Scientist: The target is ribonuclease M5 from Bacillaceae: MTRKSIKEIIVVEGKNDTLKLRRYFDCDTIETNGSAVSFAVIERVRLANARRGVIVFTDPDFPGGKIRQTIDDEVSGVKHAFLPKEAAKDEQKGKIGIEHAALADLQHALEHAKVSYSEEEAKTFVTSDDLLQAGLTAGEGARRKRERLGIILGIGYANAKQLEKRLRQFQISRQEWADAVNKLEKELRDDNE

The starting minibinder is: MAAEIFDQYDNGIISEDEALAKLLKLLGNKVSLESIKKAIFEVAESGKDPEDILKKLEKAEKQ

Predicted complex (target, then binder):
């Protein structure tokens, strides 16, 4: 029985995340041990990204977001994996974290990890008009559509303004956009609720 | 009211800076800047229900 290998070093918040990932994957991690990412951790991430590549994979919460932002500000070209809130939620205990996720959700997030581009490198392929036309920024159900689109694209949840920034940050192409919108529309048609 | 500010921010009607300014004016004497910044982030990027975020912020008001 062999676990799937992941070449990139995965940046996680703590030991429980490492234990969860290593249960399912043959992988190496760097643990930040809190949202105040130390200089020593940043330098380890920089070296890891230069040698093997890095995937930042943190909980879908405020401390996890701070970790992402700090690393993204300091180290160019890291990848980000996003776990939807519902996949990270322990419904019985009300806890949220990667440690609670099923294998399929962890694998999907890691497989869809995307390189983050700097403001200097990024171009806009998807405009605010595109978001409005797809019903993602205004109107009834826009929040639900953004939740679903974030899962489809693997870029996490974003409010209306942050979605445009995130589509640019991850350089979502016109083709990726078109495919994702088509899938979103099919899912909404199939959902009678 | 904080619920209205959250809704405006989630739907992109106001910017992050505008949401921060409005929440500081409304709640700045009762809750920490850190709590307000956390709430703003969670509205924008966590996927959590804004009503749950508001409840958390209201608990931070109680001293």
């Amino acid at each position: 029985m062999t676990r799937k290998s992941i070449k990139e070093i995965i940046v996680v918040e703590g030991k429980n995340d490492t234990l969860k990932l290593r249960r399912y994957f043959d992988c190496d991690t760097i643990e930040t041990n809190g949202s105040a990412v130390s200089f020593a951790v940043i330098e380890r991430v920089r070296l890891a990204n230069a040698r093997r590549g890095v995937i930042v994979f943190t909980d879908p919460d405020f401390p996890g977001g701070k970790i992402r932002q700090t690393i993204d500000d300091e180290v160019s070209g890291v990848k980000h994996a996003f776990l939807p809130k519902e996949a990270a939620k322990d419904e019985q205990k009300g806890k949220i974290g990667i440690e609670h996720a099923a294998l399929a959700d962890l694998q999907h997030a890691l497989e869809h990890a995307k390189v983050s581009y700097s403001e200097e490198e990024a171009k806009t392929f998807v405009t605010s008009d595109d978001l409005l036309q797809a019903g993602l920024t205004a109107g009834e159900g826009a929040r639900r559509k953004r939740e679903r689109l974030g899962i489809i694209l693997g870029i996490g949840y974003a409010n209306a303004k942050q979605l445009e920034k995130r589509l640019r940050q991850f350089q979502i192409s016109r083709q990726e956009w078109a495919d994702a919108v088509n899938k979103l529309e099919k899912e909404l048609r199939d959902d009678n609720e | 009211m904080a619920a209205e500010i959250f809704d405006q921010y989630d739907n992109g009607i106001i910017s992050e800076d505008e949401a921060l300014a409005k929440l500081l004016k409304l709640l700045g004497n009762k809750v920490s800047l850190e709590s307000i910044k956390k709430a703003i982030f969670e509205v924008a990027e966590s996927g959590k229900d804004p009503e749950d975020i508001l409840k958390k912020l209201e608990k931070a008001e109680k001293q």

All structures and binding effects here are computed predictions, not experimental measurements.

The first candidate is Y9S/D49E. Binder Tyr9, in helix 1, hydrogen-bonds through backbone to target Asn159, while loop residue Asp49 grazes target Arg143. Is the pair predicted to favour binding or disfavour it?

Colleague: Disfavour it. No reliable pose emerges, and either mutation could be responsible. The starting sequence remains the working design.

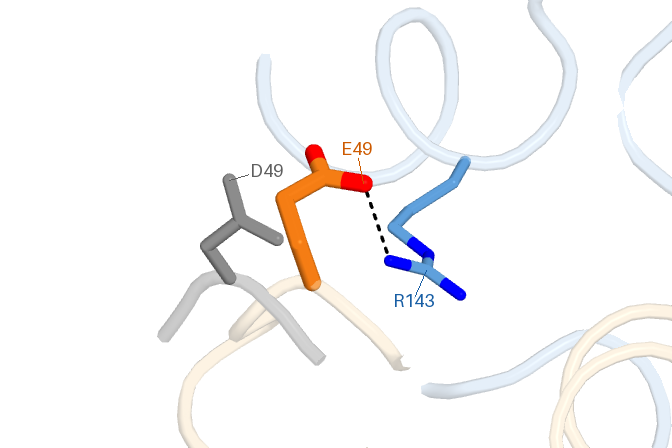
D49E beside target Arg143, with the old side chain gray, the new one orange and target residues blue. Dashes in these pictures mark polar contacts in a single prediction; a bond that most other predictions lack is treated as absent in the text.

Scientist: In the binder, Ala44 in helix 3 touches and hydrogen-bonds to target Asn159, Ser46 brushes target Pro60, Lys85 and Tyr157, and Pro50 in helix 4 rests against target Arg143. Does A44R/S46Y/P50E improve predicted binding?

Colleague: No, it's roughly neutral, so it isn't kept. Arg44 meets target Gln162, Tyr46 contacts target Pro60, Asp61, Gly65 and Lys85, and Glu50 makes no lasting contact. Backbone hydrogen bonds to target Asn159 and Arg143 disappear, perhaps cancelling the gains.

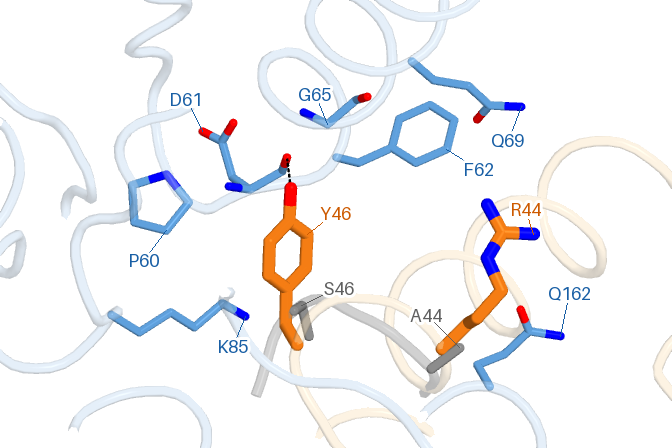
S46Y and A44R near target Pro60, Asp61, Lys85 and Gln162.

Scientist: Binder Lys48, in a loop, lies against target Lys85 and hydrogen-bonds through backbone to target Arg143. Is modelled complex formation favoured or disfavoured by K48Q?

Colleague: Favoured, and this becomes the working design. Gln48 keeps the hydrogen bond but leaves Lys85. Removing a positive charge beside these positive target residues probably eases repulsion.

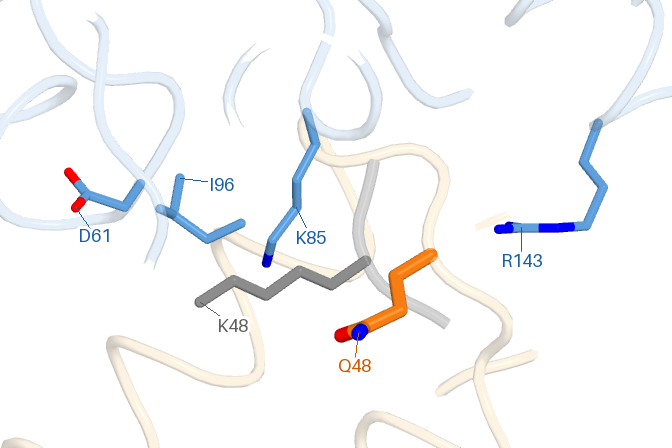
K48Q near target Lys85 and Arg143.

Scientist: Binder Phe41, in helix 3, nestles against target Asp61, Phe62 and Gly65. Should we expect F41Y to favour binding or disfavour it?

Colleague: Disfavour it, so Phe41 stays. The complex can't be placed with confidence. The added hydroxyl may lack room or a hydrogen-bonding partner.

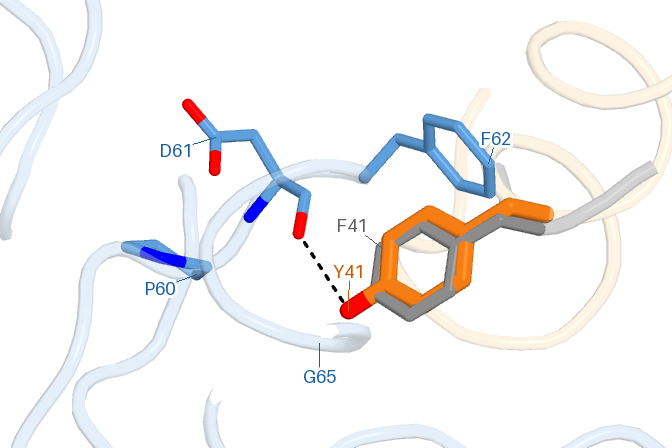
F41Y beside target Asp61, Phe62 and Gly65.

Scientist: Binder Lys38, in helix 3, leans on target Phe62, and binder Asp49 still skims target Arg143. Does K38G/D49T improve computed binding?

Colleague: Yes, and both join the working design. Gly38 and Thr49 make only faint contact, and binder Pro50 leaves Arg143. However, binder Glu34 gains a salt bridge to target Lys66, while binder Glu42 meets target Asp61 and hydrogen-bonds to Phe62's backbone. Losing the lysine may let helix 3 settle differently, though neither mutation is tested alone.

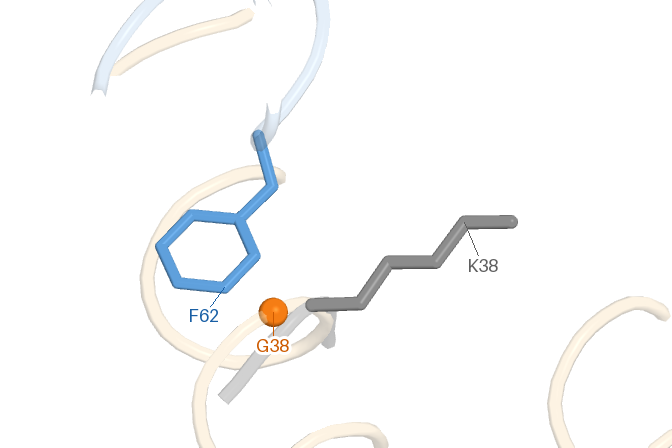
K38G beside target Phe62.

Scientist: Binder Glu45, in helix 3, forms a salt bridge with target Arg166, while Ile53 and Leu54 in helix 4 have no stable target contact. Is predicted complex formation favoured or disfavoured by E45L/I53A/L54E?

Colleague: Favoured, and all three are carried forward. Leu45 trades the salt bridge for packing against target Ala158 and Gln162. Binder Ser46 settles against target Pro60, binder Ala44 loses its packing with target Asn159, and Ala53 and Glu54 stay off the interface. The new packing may help, but so might the helix 4 changes.

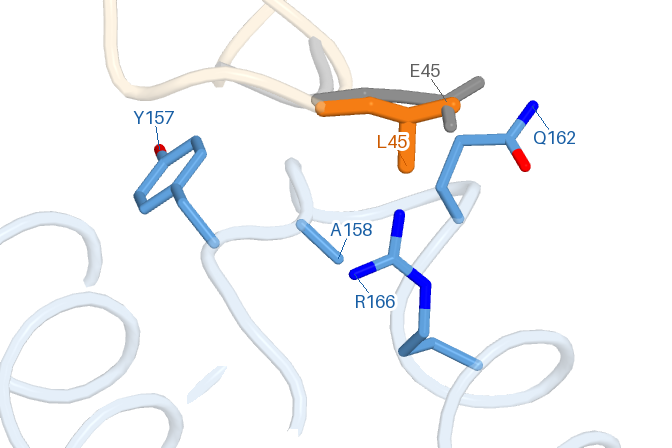
E45L among target Ala158, Gln162 and Arg166.

Scientist: Binder Asp10, in helix 1, forms salt bridges with target Arg143 and Arg146 and hydrogen bonds with target Arg146, Tyr157 and Ala160. Is D10Y predicted to favour binding or disfavour it?

Colleague: Strongly disfavour it, so Asp10 stays. The binder adopts a different pose, with Tyr10 against target Arg44. A bulky, neutral ring presumably cannot replace a compact carboxylate between arginines.

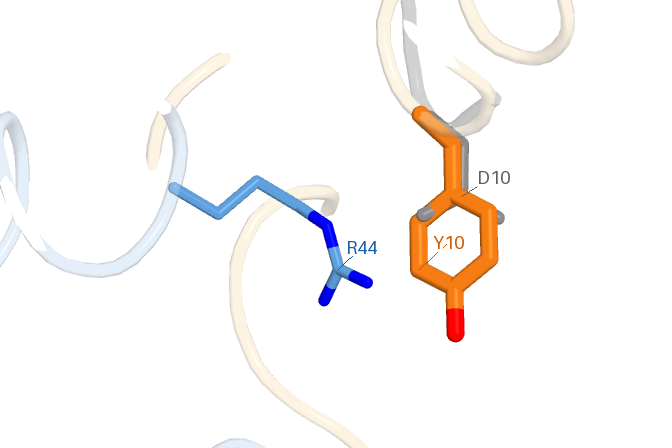
D10Y near target Arg44, with the old binder laid onto the new pose.

Scientist: Binder Leu45 sits against target Ala158 and Gln162, and the binder's loop residue Glu61 has no persistent target contact. Does L45Q/E61A improve modelled binding?

Colleague: No, it's about level, and the working design stands. Gln45 hydrogen-bonds to target Arg166, binder Ala44 regains its packing with target Asn159, and Ala61 remains uninvolved. Polar contact seems able to substitute for leucine's packing.

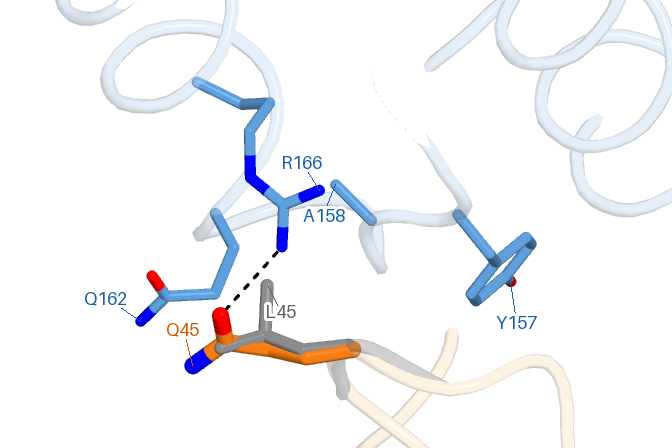
L45Q among target Ala158, Gln162 and Arg166.

Scientist: Binder Gly38 brushes target Phe62, and binder Ala44 shares a backbone hydrogen bond with target Asn159. Is computed complex formation favoured or disfavoured by G38D/A44V?

Colleague: Heavily disfavoured, and both are dropped. No dependable pose is found. Aspartate may sit poorly beside the aromatic ring, or branched valine may strain the helix, but their effects can't be separated.

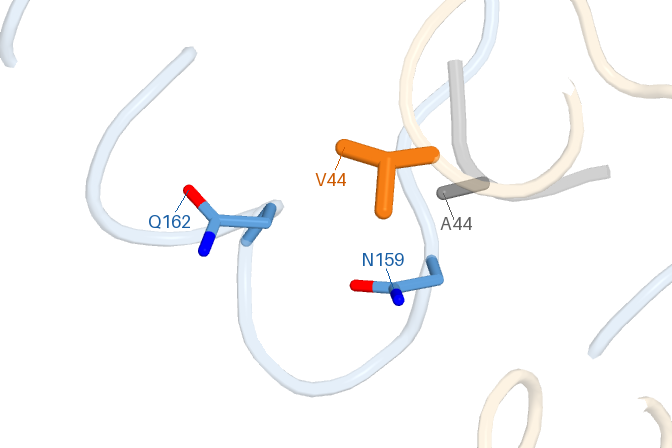
A44V near target Asn159 and Gln162.

Scientist: Binder Glu42, in helix 3, lies along target Asp61 and Phe62 and hydrogen-bonds to the latter's backbone. Would you expect E42N to favour binding or disfavour it?

Colleague: Disfavour it, by a wide margin, so Glu42 stays. Asn42 retains the hydrogen bond but loses the packing, and binder Ser46 leaves target Pro60. Glutamate's longer reach, and possibly its charge, appears to matter.

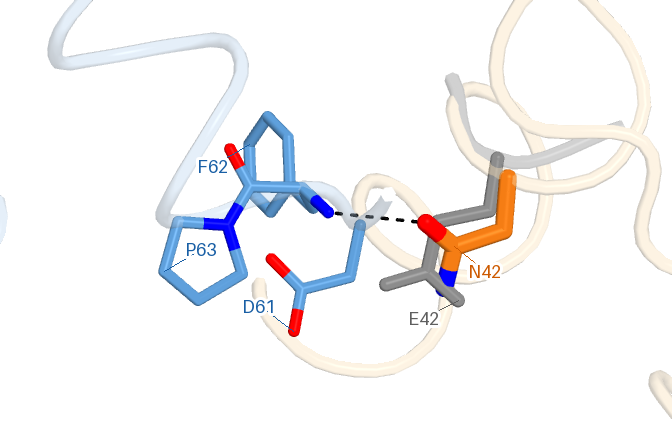
E42N beside target Asp61, Phe62 and Pro63.

Scientist: The binder's loop residue Ile14 grazes target Lys161, while Glu42 and Ala44 hold those same contacts around target Phe62 and Asn159. Does I14L/E42Q/A44F improve predicted binding?

Colleague: No, it makes it much worse and is set aside. Without a trustworthy pose, the cause is unclear. Losing Glu42's charge or fitting a ring at binder position 44 could each contribute.

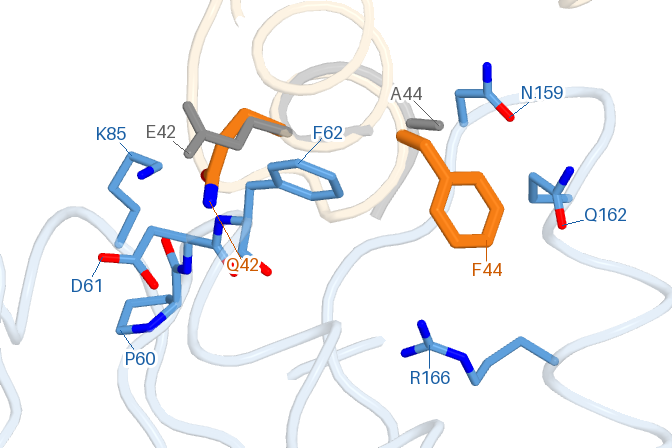
A44F and E42Q near target Asp61, Phe62, Asn159 and Gln162, with the variant laid onto the earlier pose.

Scientist: Along binder helix 3, Phe41 contacts target Phe62 and Gly65, Ala44 bonds to target Asn159, and Leu45 meets target Ala158 and Gln162. Is modelled complex formation favoured or disfavoured by F41N/A44D/L45Y?

Colleague: Sharply disfavoured, so none is kept. The placement is too uncertain to read contacts. Losing Phe41's nonpolar ring is a plausible cause, though not an isolated one.

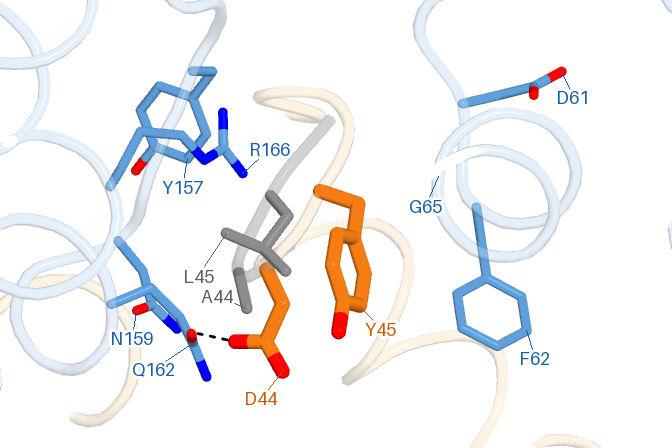
L45Y and A44D near target Asn159, Gln162 and Arg166.

Scientist: Starting again from Ala44 at target Asn159 and Leu45 at target Ala158 and Gln162, is A44T/L45W predicted to favour binding or disfavour it?

Colleague: Neither, it seems, and the working design is unchanged. Thr44 keeps the backbone bond and touches Gln162, while Trp45 keeps leucine's contacts and reaches target Arg166. There appears to be room without reward. Threonine is branched too, so branching alone is unlikely to explain the valine candidate.

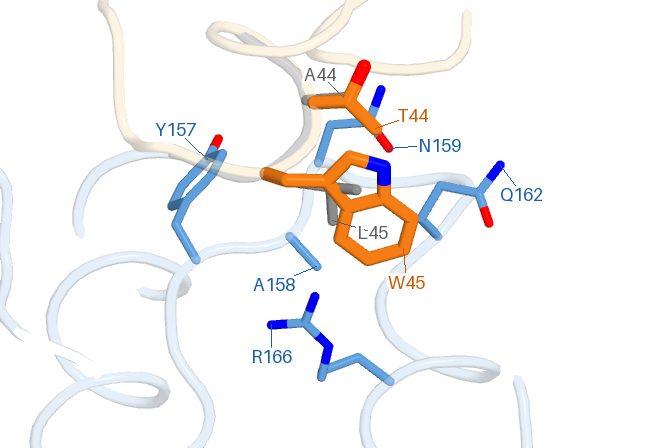
L45W and A44T near target Ala158, Asn159, Gln162 and Arg166.

Scientist: Binder Asn11, in helix 1, lightly contacts target Thr137, Arg146 and Ala160. Does N11I improve computed binding?

Colleague: No, it makes it worse, so Asn11 stays. Ile11 still brushes Thr137 and Ala160 but loses Arg146. That small change explains little, though a polar side chain may better suit the arginine's surroundings.

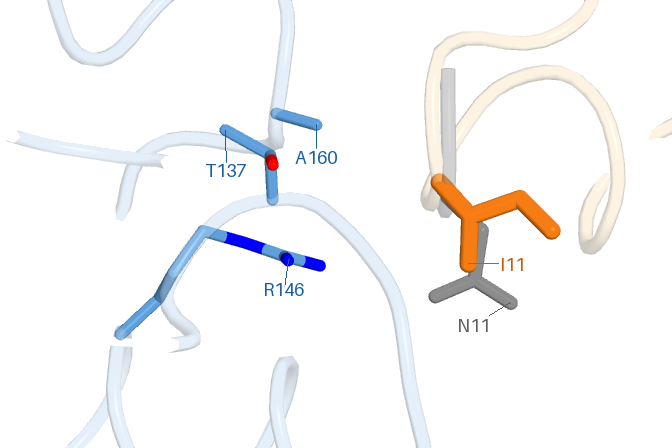
N11I near target Thr137, Arg146 and Ala160.

Scientist: Binder Ser46, in helix 3, rests against target Pro60. Is predicted complex formation favoured or disfavoured by S46W?

Colleague: Strongly disfavoured, so Ser46 stays. Trp46 touches target Pro60 and Lys85 and hydrogen-bonds to Pro60's backbone, but binder Glu42 loses its hold on target Asp61 and Phe62. Tryptophan may displace the helix. Tyrosine was tolerated in an earlier combination, before Glu42 engaged, so size may not be the whole story.

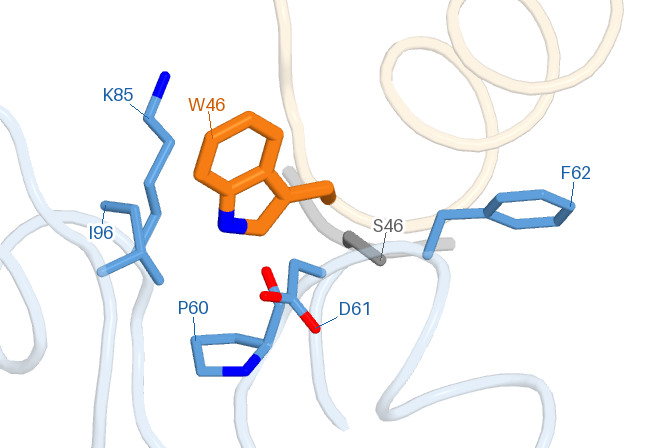
S46W near target Pro60, Asp61, Phe62 and Lys85.

Scientist: Which design is best overall?

Colleague: The one carrying K38G/E45L/K48Q/D49T/I53A/L54E, which has a confidently modelled interface and is predicted to bind far better than the start: MAAEIFDQYDNGIISEDEALAKLLKLLGNKVSLESIKGAIFEVALSGQTPEDAEKKLEKAEKQ

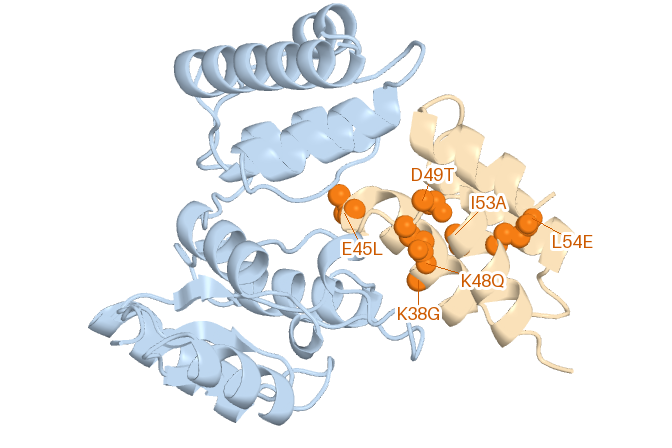
The final complex, with the target pale blue, the binder pale orange and side chains differing from the start as orange spheres.

Scientist: What does this target want from a binder?

Colleague: The predictions favour a compact acid, Asp10, against target Arg143 and Arg146. Around target Phe62, they favour Phe41's plain ring and Glu42's long side chain, with small Ser46 beside target Pro60. Neutral Gln48 suits target Lys85, which it touches in the final model. Binder Glu34 and Asp52 add salt bridges to target Lys66 and Lys89, while binder Tyr9, Ala44 and Gly47 make backbone-mediated hydrogen bonds at target Asn159 and Arg143.

Binder position 45 appears to accept leucine, glutamine or tryptophan, while Gly38 and Thr49 are supported only as a pair. The predictions argue against tyrosine at binder positions 10 or 41, isoleucine at 11, asparagine at 42, tryptophan at 46 and lysine at 48.